The starting design is a 118-residue nanobody that sits against a putative bacterial pre-16S rRNA nuclease, using all three CDRs and part of its framework.

Target sequence: MGRILAIDFGKKHIGLAVSDETKTIATGLDTLSYHNKKEVIEKLKQIVKDKEVEKIVLGYPISMSGKITKIGLEVLEFKKFLEQNLSLKIELLDERLTTEISKRIVEQVRRKPTPPKALLDKLSAIIMLQDYLSQIKK

Starting nanobody: QVQLQESGGGLVQAGGSLRLSCAGSGRIDDFVLIAWFRQAPGKEREFVSSIYIIFDKTVYRDSVKGRFTIARDNAANAVYLQMNSLKPEDTAVYYCAAQDLETFKLYWGQGTQVTVSS

In silico complex, binder last:
Amino acid sequence: MGRILAIDFGKKHIGLAVSDETKTIATGLDTLSYHNKKEVIEKLKQIVKDKEVEKIVLGYPISMSGKITKIGLEVLEFKKFLEQNLSLKIELLDERLTTEISKRIVEQVRRKPTPPKALLDKLSAIIMLQDYLSQIKK
Amino acid sequence: QVQLQESGGGLVQAGGSLRLSCAGSGRIDDFVLIAWFRQAPGKEREFVSSIYIIFDKTVYRDSVKGRFTIARDNAANAVYLQMNSLKPEDTAVYYCAAQDLETFKLYWGQGTQVTVSS
Repeated sequence: MGRILAIDFGKKHIGLAVSDETKTIATGLDTLSYHNKKEVIEKLKQIVKDKEVEKIVLGYPISMSGKITKIGLEVLEFKKFLEQNLSLKIELLDERLTTEISKRIVEQVRRKPTPPKALLDKLSAIIMLQDYLSQIKK
Repeated sequence: QVQLQESGGGLVQAGGSLRLSCAGSGRIDDFVLIAWFRQAPGKEREFVSSIYIIFDKTVYRDSVKGRFTIARDNAANAVYLQMNSLKPEDTAVYYCAAQDLETFKLYWGQGTQVTVSS
């Protein structure tokens, strides 16, 4: 049985989470610094191999109006890039509410906001994957 | 550096109960999740149960649902796994794991042996 890898594509950092082999629990992985698409794909290939990933879910931001944003276009390009370089199915997931929930959780738990947006991106990947796993398990 | 300590393992007859405890050097509110994994001899480590600290959500492996309960105890700053109706196939070393909220590093305890005899 393979695992599911979740990707939250961001401006500076790519948030990652992976399921267990029974697709029950989501845990976070170290983020990737986004400097070069080729470096990112090399690291993702290693993760896919090391974790025996069978499917990728990719967070997809939708504007409140439902129109595709600039970041949404970048996500769609990234999806195409992943499909060309990985032999895996890539499913898009709406992540707008997941990111908002992450912000509230960080603020409540820490009482003081941390400066790194990277923490929010990490939490978003975990939340998105766990919600997805819960849906497919019913 | 987070340090985790499991306790509560032992030998029990089938149908019996054990309660495992996981305590750490930090506050449990500093974690995304605290989880139990187990590893039987010659098998790969497998997920058993988890509590997402910041979501207050529990997750269970299908084979333990209804028999195992994970809960946090804020006064003790610990997470417990209550294991009821134990079966020989539950025999394993049980590991506590915690994912740090800030670093996302996954920390593991040393493990505690659970042996269920027929």

Numbering is sequential along each chain, not by an antibody scheme. The binder's Phe47, Ser50 and Val59 gather around Ile25 in a target loop, while its Tyr52 and Gln99 hydrogen-bond to the backbone of the adjoining strand. Binder Val32, Ile54, Phe55, Leu101 and Phe104 cover a helical target surface that includes Ile105, Leu123, Ile126 and Ile127. All structures and binding changes here come from a prediction model and its scoring of the interface, not from experiments.

## Round 1: Asp56Gly/Thr58Lys/Phe104Lys

Asp56 and Thr58 in CDR2 make no lasting contact, while Phe104 in CDR3 lies against target Gly28, Lys122, Leu123 and Ile126. Computed binding goes up, and the variant becomes the incumbent, the design on which further substitutions are made.

Lys104 rests on target Gly28 and Leu29, Gly56 grazes target Val109, and Lys58 stays free. Binder Val32, Ile54 and Lys57 gain packing against target Ile126, Leu123 and Gln130, respectively. The nanobody may have settled better against the helix, but no single substitution can be credited.

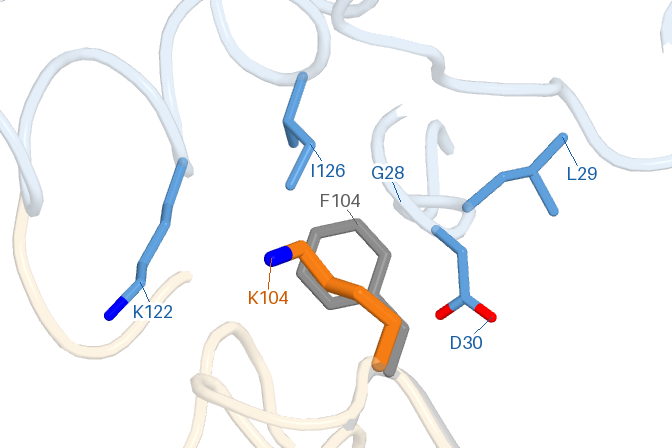
Phe104Lys with the old binder laid onto the new pose, showing the old side chain in gray, the new in orange, and target Gly28, Leu29, Lys122 and Ile126 in blue. Only one of the repeated predictions is pictured each time, with dashes for its possible hydrogen bonds; the text follows the consensus of the predictions, so the two can differ.

## Round 2: Tyr52Glu/Ile54Val/Leu101Asp

Tyr52 hydrogen-bonds to the target's Ala26 backbone and Gln130 and touches its Ile25 and Ile126. Ile54 meets target Val106 and Leu123, and Leu101 meets target Leu119 and Leu123. The variant is far inferior by the score and is dropped. It cannot be placed reliably, plausibly because two carboxylates are costly to bury against a largely nonpolar surface.

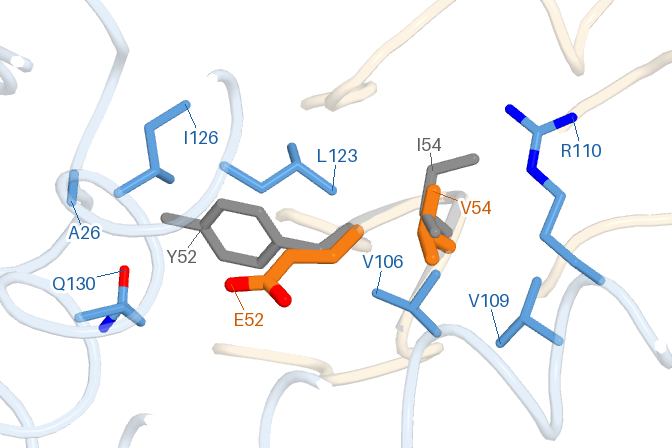
Tyr52Glu/Ile54Val laid onto the incumbent's pose, near target Ala26, Val106, Leu123 and Gln130.

## Round 3: Tyr52Arg/Lys57Ile

Tyr52 bridges the target's strand and helix, and Lys57 leans on target Gln130. Computed binding falls sharply, so the incumbent stays. No dependable pose emerges. Arginine can donate hydrogen bonds but may fit the ring's space poorly, and losing Lys57 could also matter.

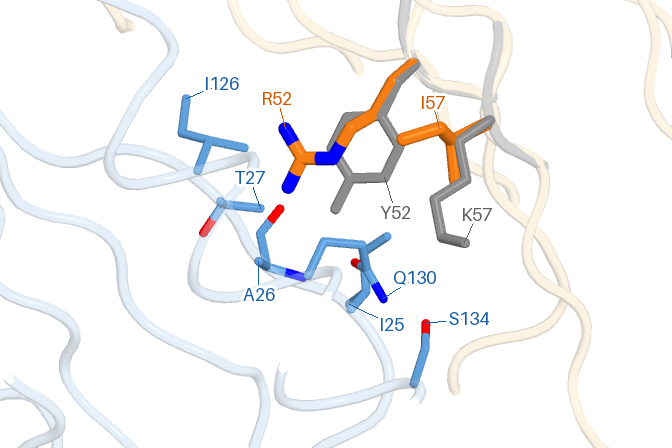
Tyr52Arg/Lys57Ile laid onto the incumbent's pose, near target Ala26, Gln130 and Ser134.

## Round 4: Val59Phe/Leu101Tyr/Lys104Tyr

Val59 contacts target Ile25 and Gln130, Leu101 target Leu119 and Leu123, and Lys104 target Gly28 and Leu29. The set is predicted to weaken binding greatly and is discarded. The docking becomes uncertain, perhaps because three added rings crowd surfaces already in contact.

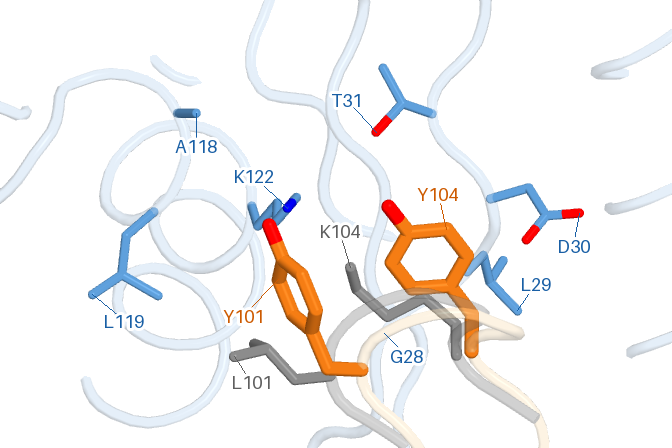
Leu101Tyr/Lys104Tyr laid onto the incumbent's pose, near target Gly28, Leu29, Leu119 and Lys122.

## Round 5: Leu33Tyr

Leu33 in CDR1 only brushes target Ile25, Ala26 and Thr27. Tyrosine is superior by the score and joins the incumbent. It packs against target Ile25 and Thr27 and hydrogen-bonds to the latter, so the ring probably fills space that leucine leaves open.

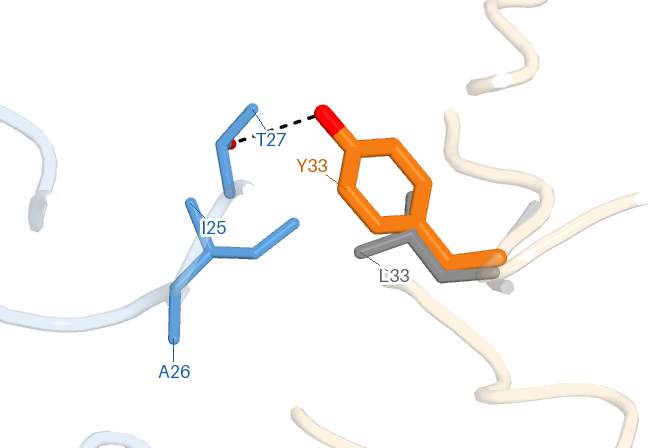
Leu33Tyr beside target Ile25, Ala26 and Thr27.

## Round 6: Ile53Arg

Ile53 in CDR2 makes glancing contact with target Val109. Computed binding goes down steeply, and isoleucine stays. The pose is no longer trustworthy, which so slight a contact does not explain; isoleucine may help shape CDR2.

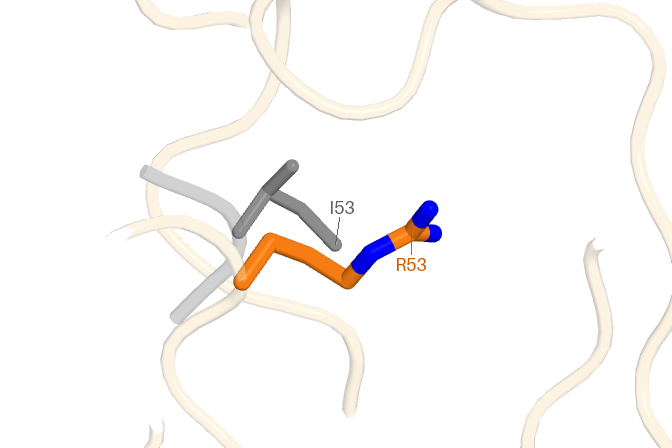
Ile53Arg, with no target residue close enough to draw.

## Round 7: Tyr52Ile/Lys104Arg

Tyr52 links target Ala26 and Gln130, and Lys104 lies along target Gly28 and Leu29. By the score this pair is far inferior, and it is set aside. The complex is left poorly defined. Arginine preserves the charge, whereas isoleucine loses both ring and hydroxyl, making position 52 the likelier cause.

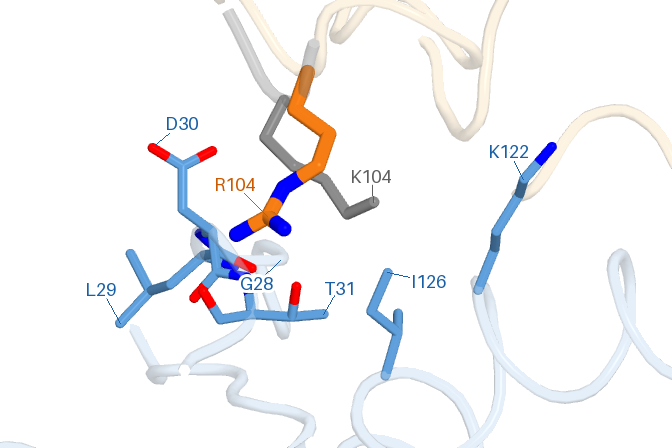
Lys104Arg laid onto the incumbent's pose, near target Gly28, Leu29 and Asp30.

## Round 8: Tyr52His/Thr103His/Lys104Arg

Tyr52 and Lys104 have the same partners as before, and Thr103 in CDR3 skims target Asp30. The prediction is for much weaker binding, leaving the incumbent unchanged. There is no firm placement to inspect. Histidine is aromatic and polar but may be too short to reach tyrosine's partners, though the other substitutions cloud that reading.

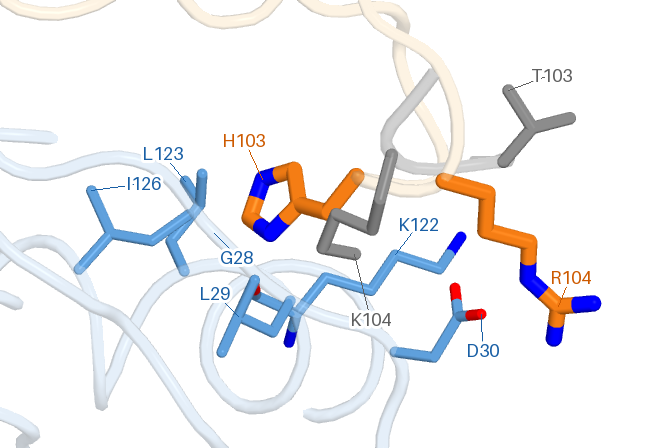
Thr103His/Lys104Arg laid onto the incumbent's pose, near target Gly28, Leu29 and Asp30.

## Round 9: Lys57Asn/Glu102Gln

Lys57 touches target Gln130 and hydrogen-bonds to target Ser134, while Glu102 in CDR3 forms a salt bridge with target Lys122. Computed binding drops a long way, and neither substitution is kept. The model finds no convincing arrangement. Glutamine gives up the charge pairing and asparagine has less reach than lysine; either could be responsible.

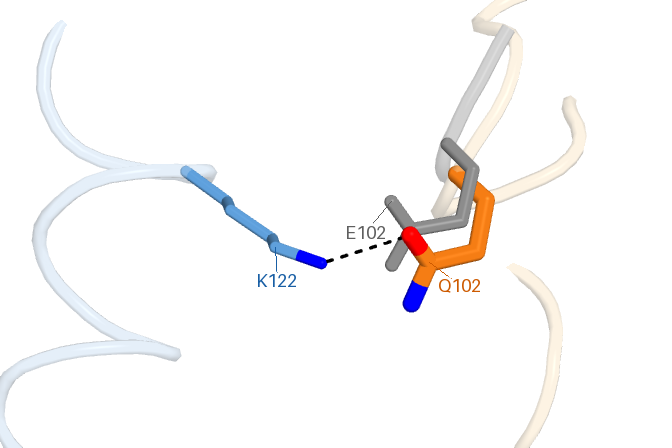
Glu102Gln beside target Lys122.

## Round 10: Tyr52Met/Gly56Ile

Tyr52 sits against target Ile126 and Gln130, whereas Gly56 has no stable partner. Far inferior by the score, the variant is passed over. Its position is unresolved. Methionine cannot reproduce tyrosine's hydrogen bonds, and isoleucine may strain a turn that glycine accommodates.

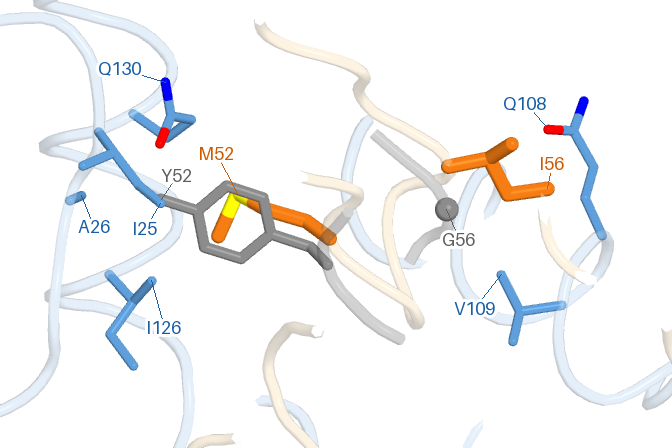
Tyr52Met/Gly56Ile near target Ala26, Val109, Ile126 and Gln130.

## Round 11: Tyr33Ile

Tyr33 covers target Ile25 and hydrogen-bonds to target Thr27. Isoleucine is predicted to weaken binding severely, so tyrosine remains. No reliable pose survives. Since the earlier leucine supports one, losing the ring may be only part of the cause, with isoleucine's branching near the backbone adding a poor fit.

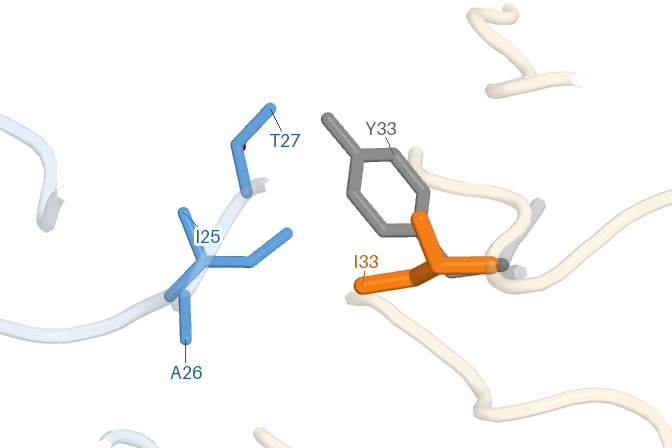
Tyr33Ile laid onto the incumbent's pose, beside target Ile25, Ala26 and Thr27.

## Round 12: Glu102Asp/Leu106Met

Glu102 pairs with target Lys122, and Leu106, also in CDR3, has no persistent contact. Computed binding rises, and both substitutions enter the incumbent.

Asp102 keeps the salt bridge without glutamate's packing against the lysine, and Met106 just reaches target Thr27. The shorter acid may hold the charge pair with less flexibility, but the contacts do not show which substitution helps.

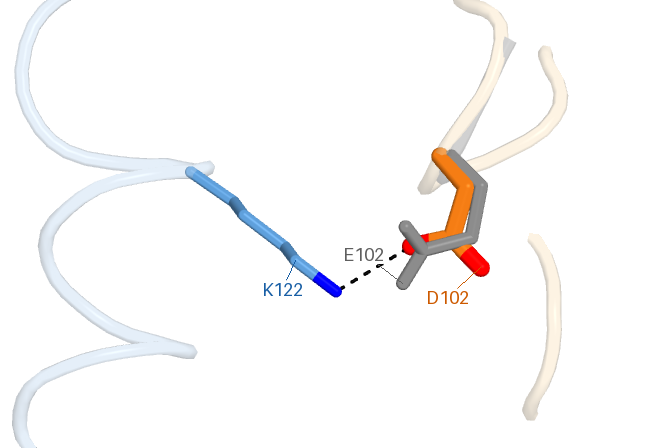
Glu102Asp beside target Lys122.

## Round 13: Ser50Gly/Ile54Thr/Asp102Tyr

Ser50 lightly touches target Ile25, Ile54 rests on target Leu123, and Asp102 pairs with target Lys122. This combination is far inferior by the score and goes no further. The binding mode is unclear. Losing the salt bridge, adding polarity beside a leucine and loosening the backbone could each contribute.

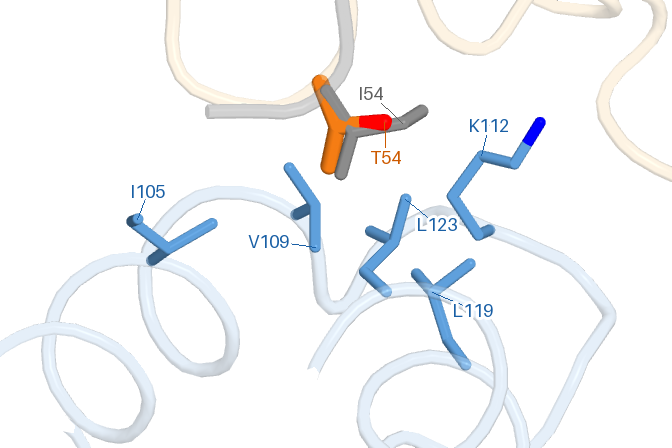
Ile54Thr laid onto the incumbent's pose, near target Ile105, Val109 and Leu123.

## Round 14: Tyr52Val/Phe55Leu

Tyr52 spans target Ala26 and Gln130, while Phe55 lies against target Ile105 and Ile127. Computed binding plunges, and the incumbent stands. The variant has no well-defined pose, possibly because shrinking two aromatic residues leaves CDR2 underpacked.

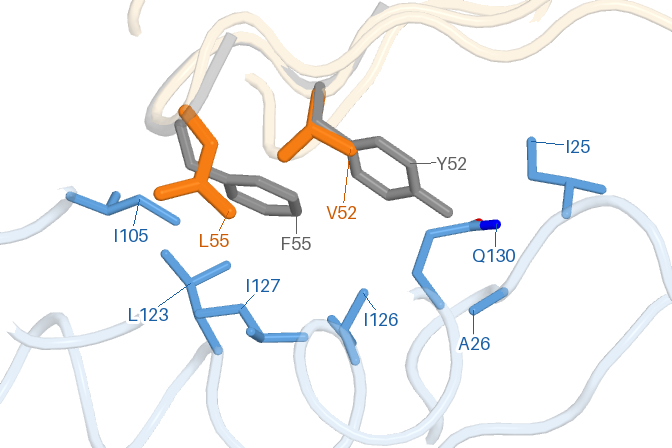
Tyr52Val/Phe55Leu laid onto the incumbent's pose, near target Ala26, Ile105, Ile127 and Gln130.

## Round 15: Tyr33Lys

Tyr33 lies over target Ile25 and Thr27, hydrogen-bonding to the threonine. Lysine is predicted to weaken binding greatly and is not adopted.

Yet Lys33 keeps the Ile25 contact and the Thr27 hydrogen bond, and adds one to the target's Ala26 backbone. Binder Val59 and Lys104 also gain contact with target Ile25 and Ile126, respectively. These gains do not explain the result; lost ring packing and a partly buried charge may outweigh them.

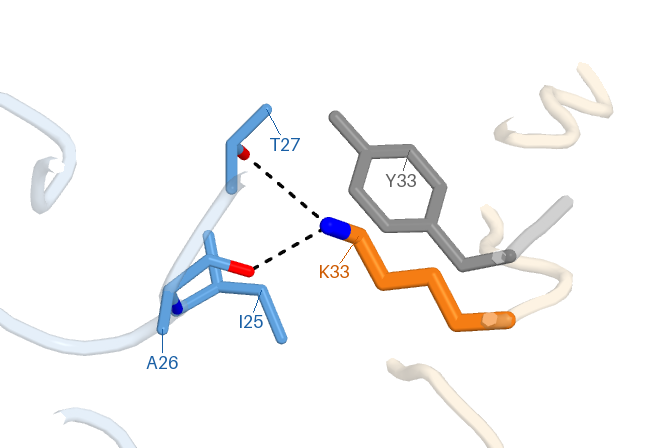
Tyr33Lys beside target Ile25, Ala26 and Thr27.

## Round 16: Tyr52Ser

Tyr52 contacts target Ile126 and hydrogen-bonds to target Ala26 and Gln130. With serine, computed binding goes far down, so tyrosine is retained. This substitution alone is enough to leave the pose uncertain. A hydroxyl apparently needs the ring to carry it to its partners and supply the packing.

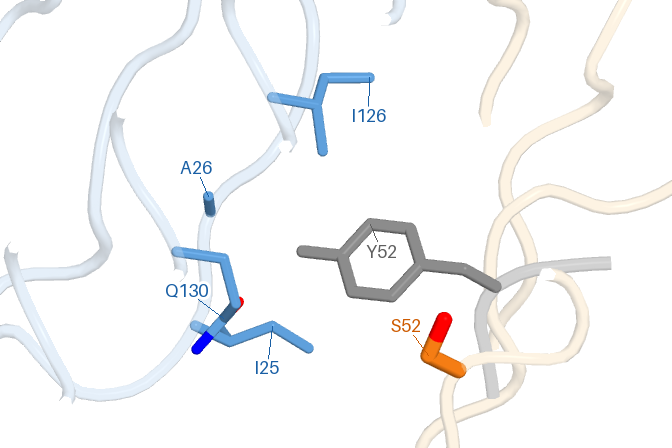
Tyr52Ser beside target Ile25, Ala26, Ile126 and Gln130.

## The resulting design

The best design is the incumbent from round 12, carrying Leu33Tyr/Asp56Gly/Thr58Lys/Glu102Asp/Phe104Lys/Leu106Met. It is far superior to the start by the score, and its predicted interface is moderately confident.

Final nanobody: QVQLQESGGGLVQAGGSLRLSCAGSGRIDDFVYIAWFRQAPGKEREFVSSIYIIFGKKVYRDSVKGRFTIARDNAANAVYLQMNSLKPEDTAVYYCAAQDLDTKKMYWGQGTQVTVSS

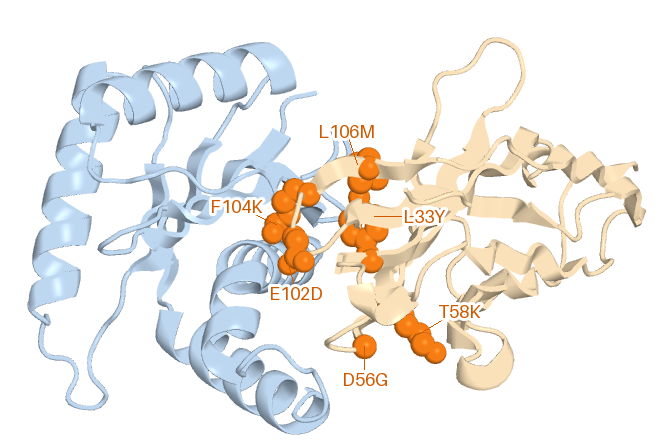
The whole final complex, with the target pale blue, the binder pale orange and side chains that differ from the start as orange spheres.

The predictions most clearly favor two binder tyrosines: Tyr33 over target Ile25 and Thr27, and Tyr52 between the target's Ala26 backbone and Gln130. Single substitutions support both, and also favor isoleucine over arginine at binder position 53.

The remaining preferences rest on modelled contacts and combined substitutions. Nonpolar side chains at binder positions 32, 54, 55 and 101 cover the target's helical patch, Phe47 and Val59 meet its loop around Thr24, and Gln99 hydrogen-bonds to its Gly28 backbone. An acid at binder position 102 suits target Lys122, while lysines at 57 and 104 lie along target Gln130 and Gly28, respectively.

The predictions argue against replacing either tyrosine, even with a residue that can still hydrogen-bond. More tentatively, they disfavor putting polar groups against the target's leucines, removing the acid at position 102, or adding several bulky rings where the surfaces already meet.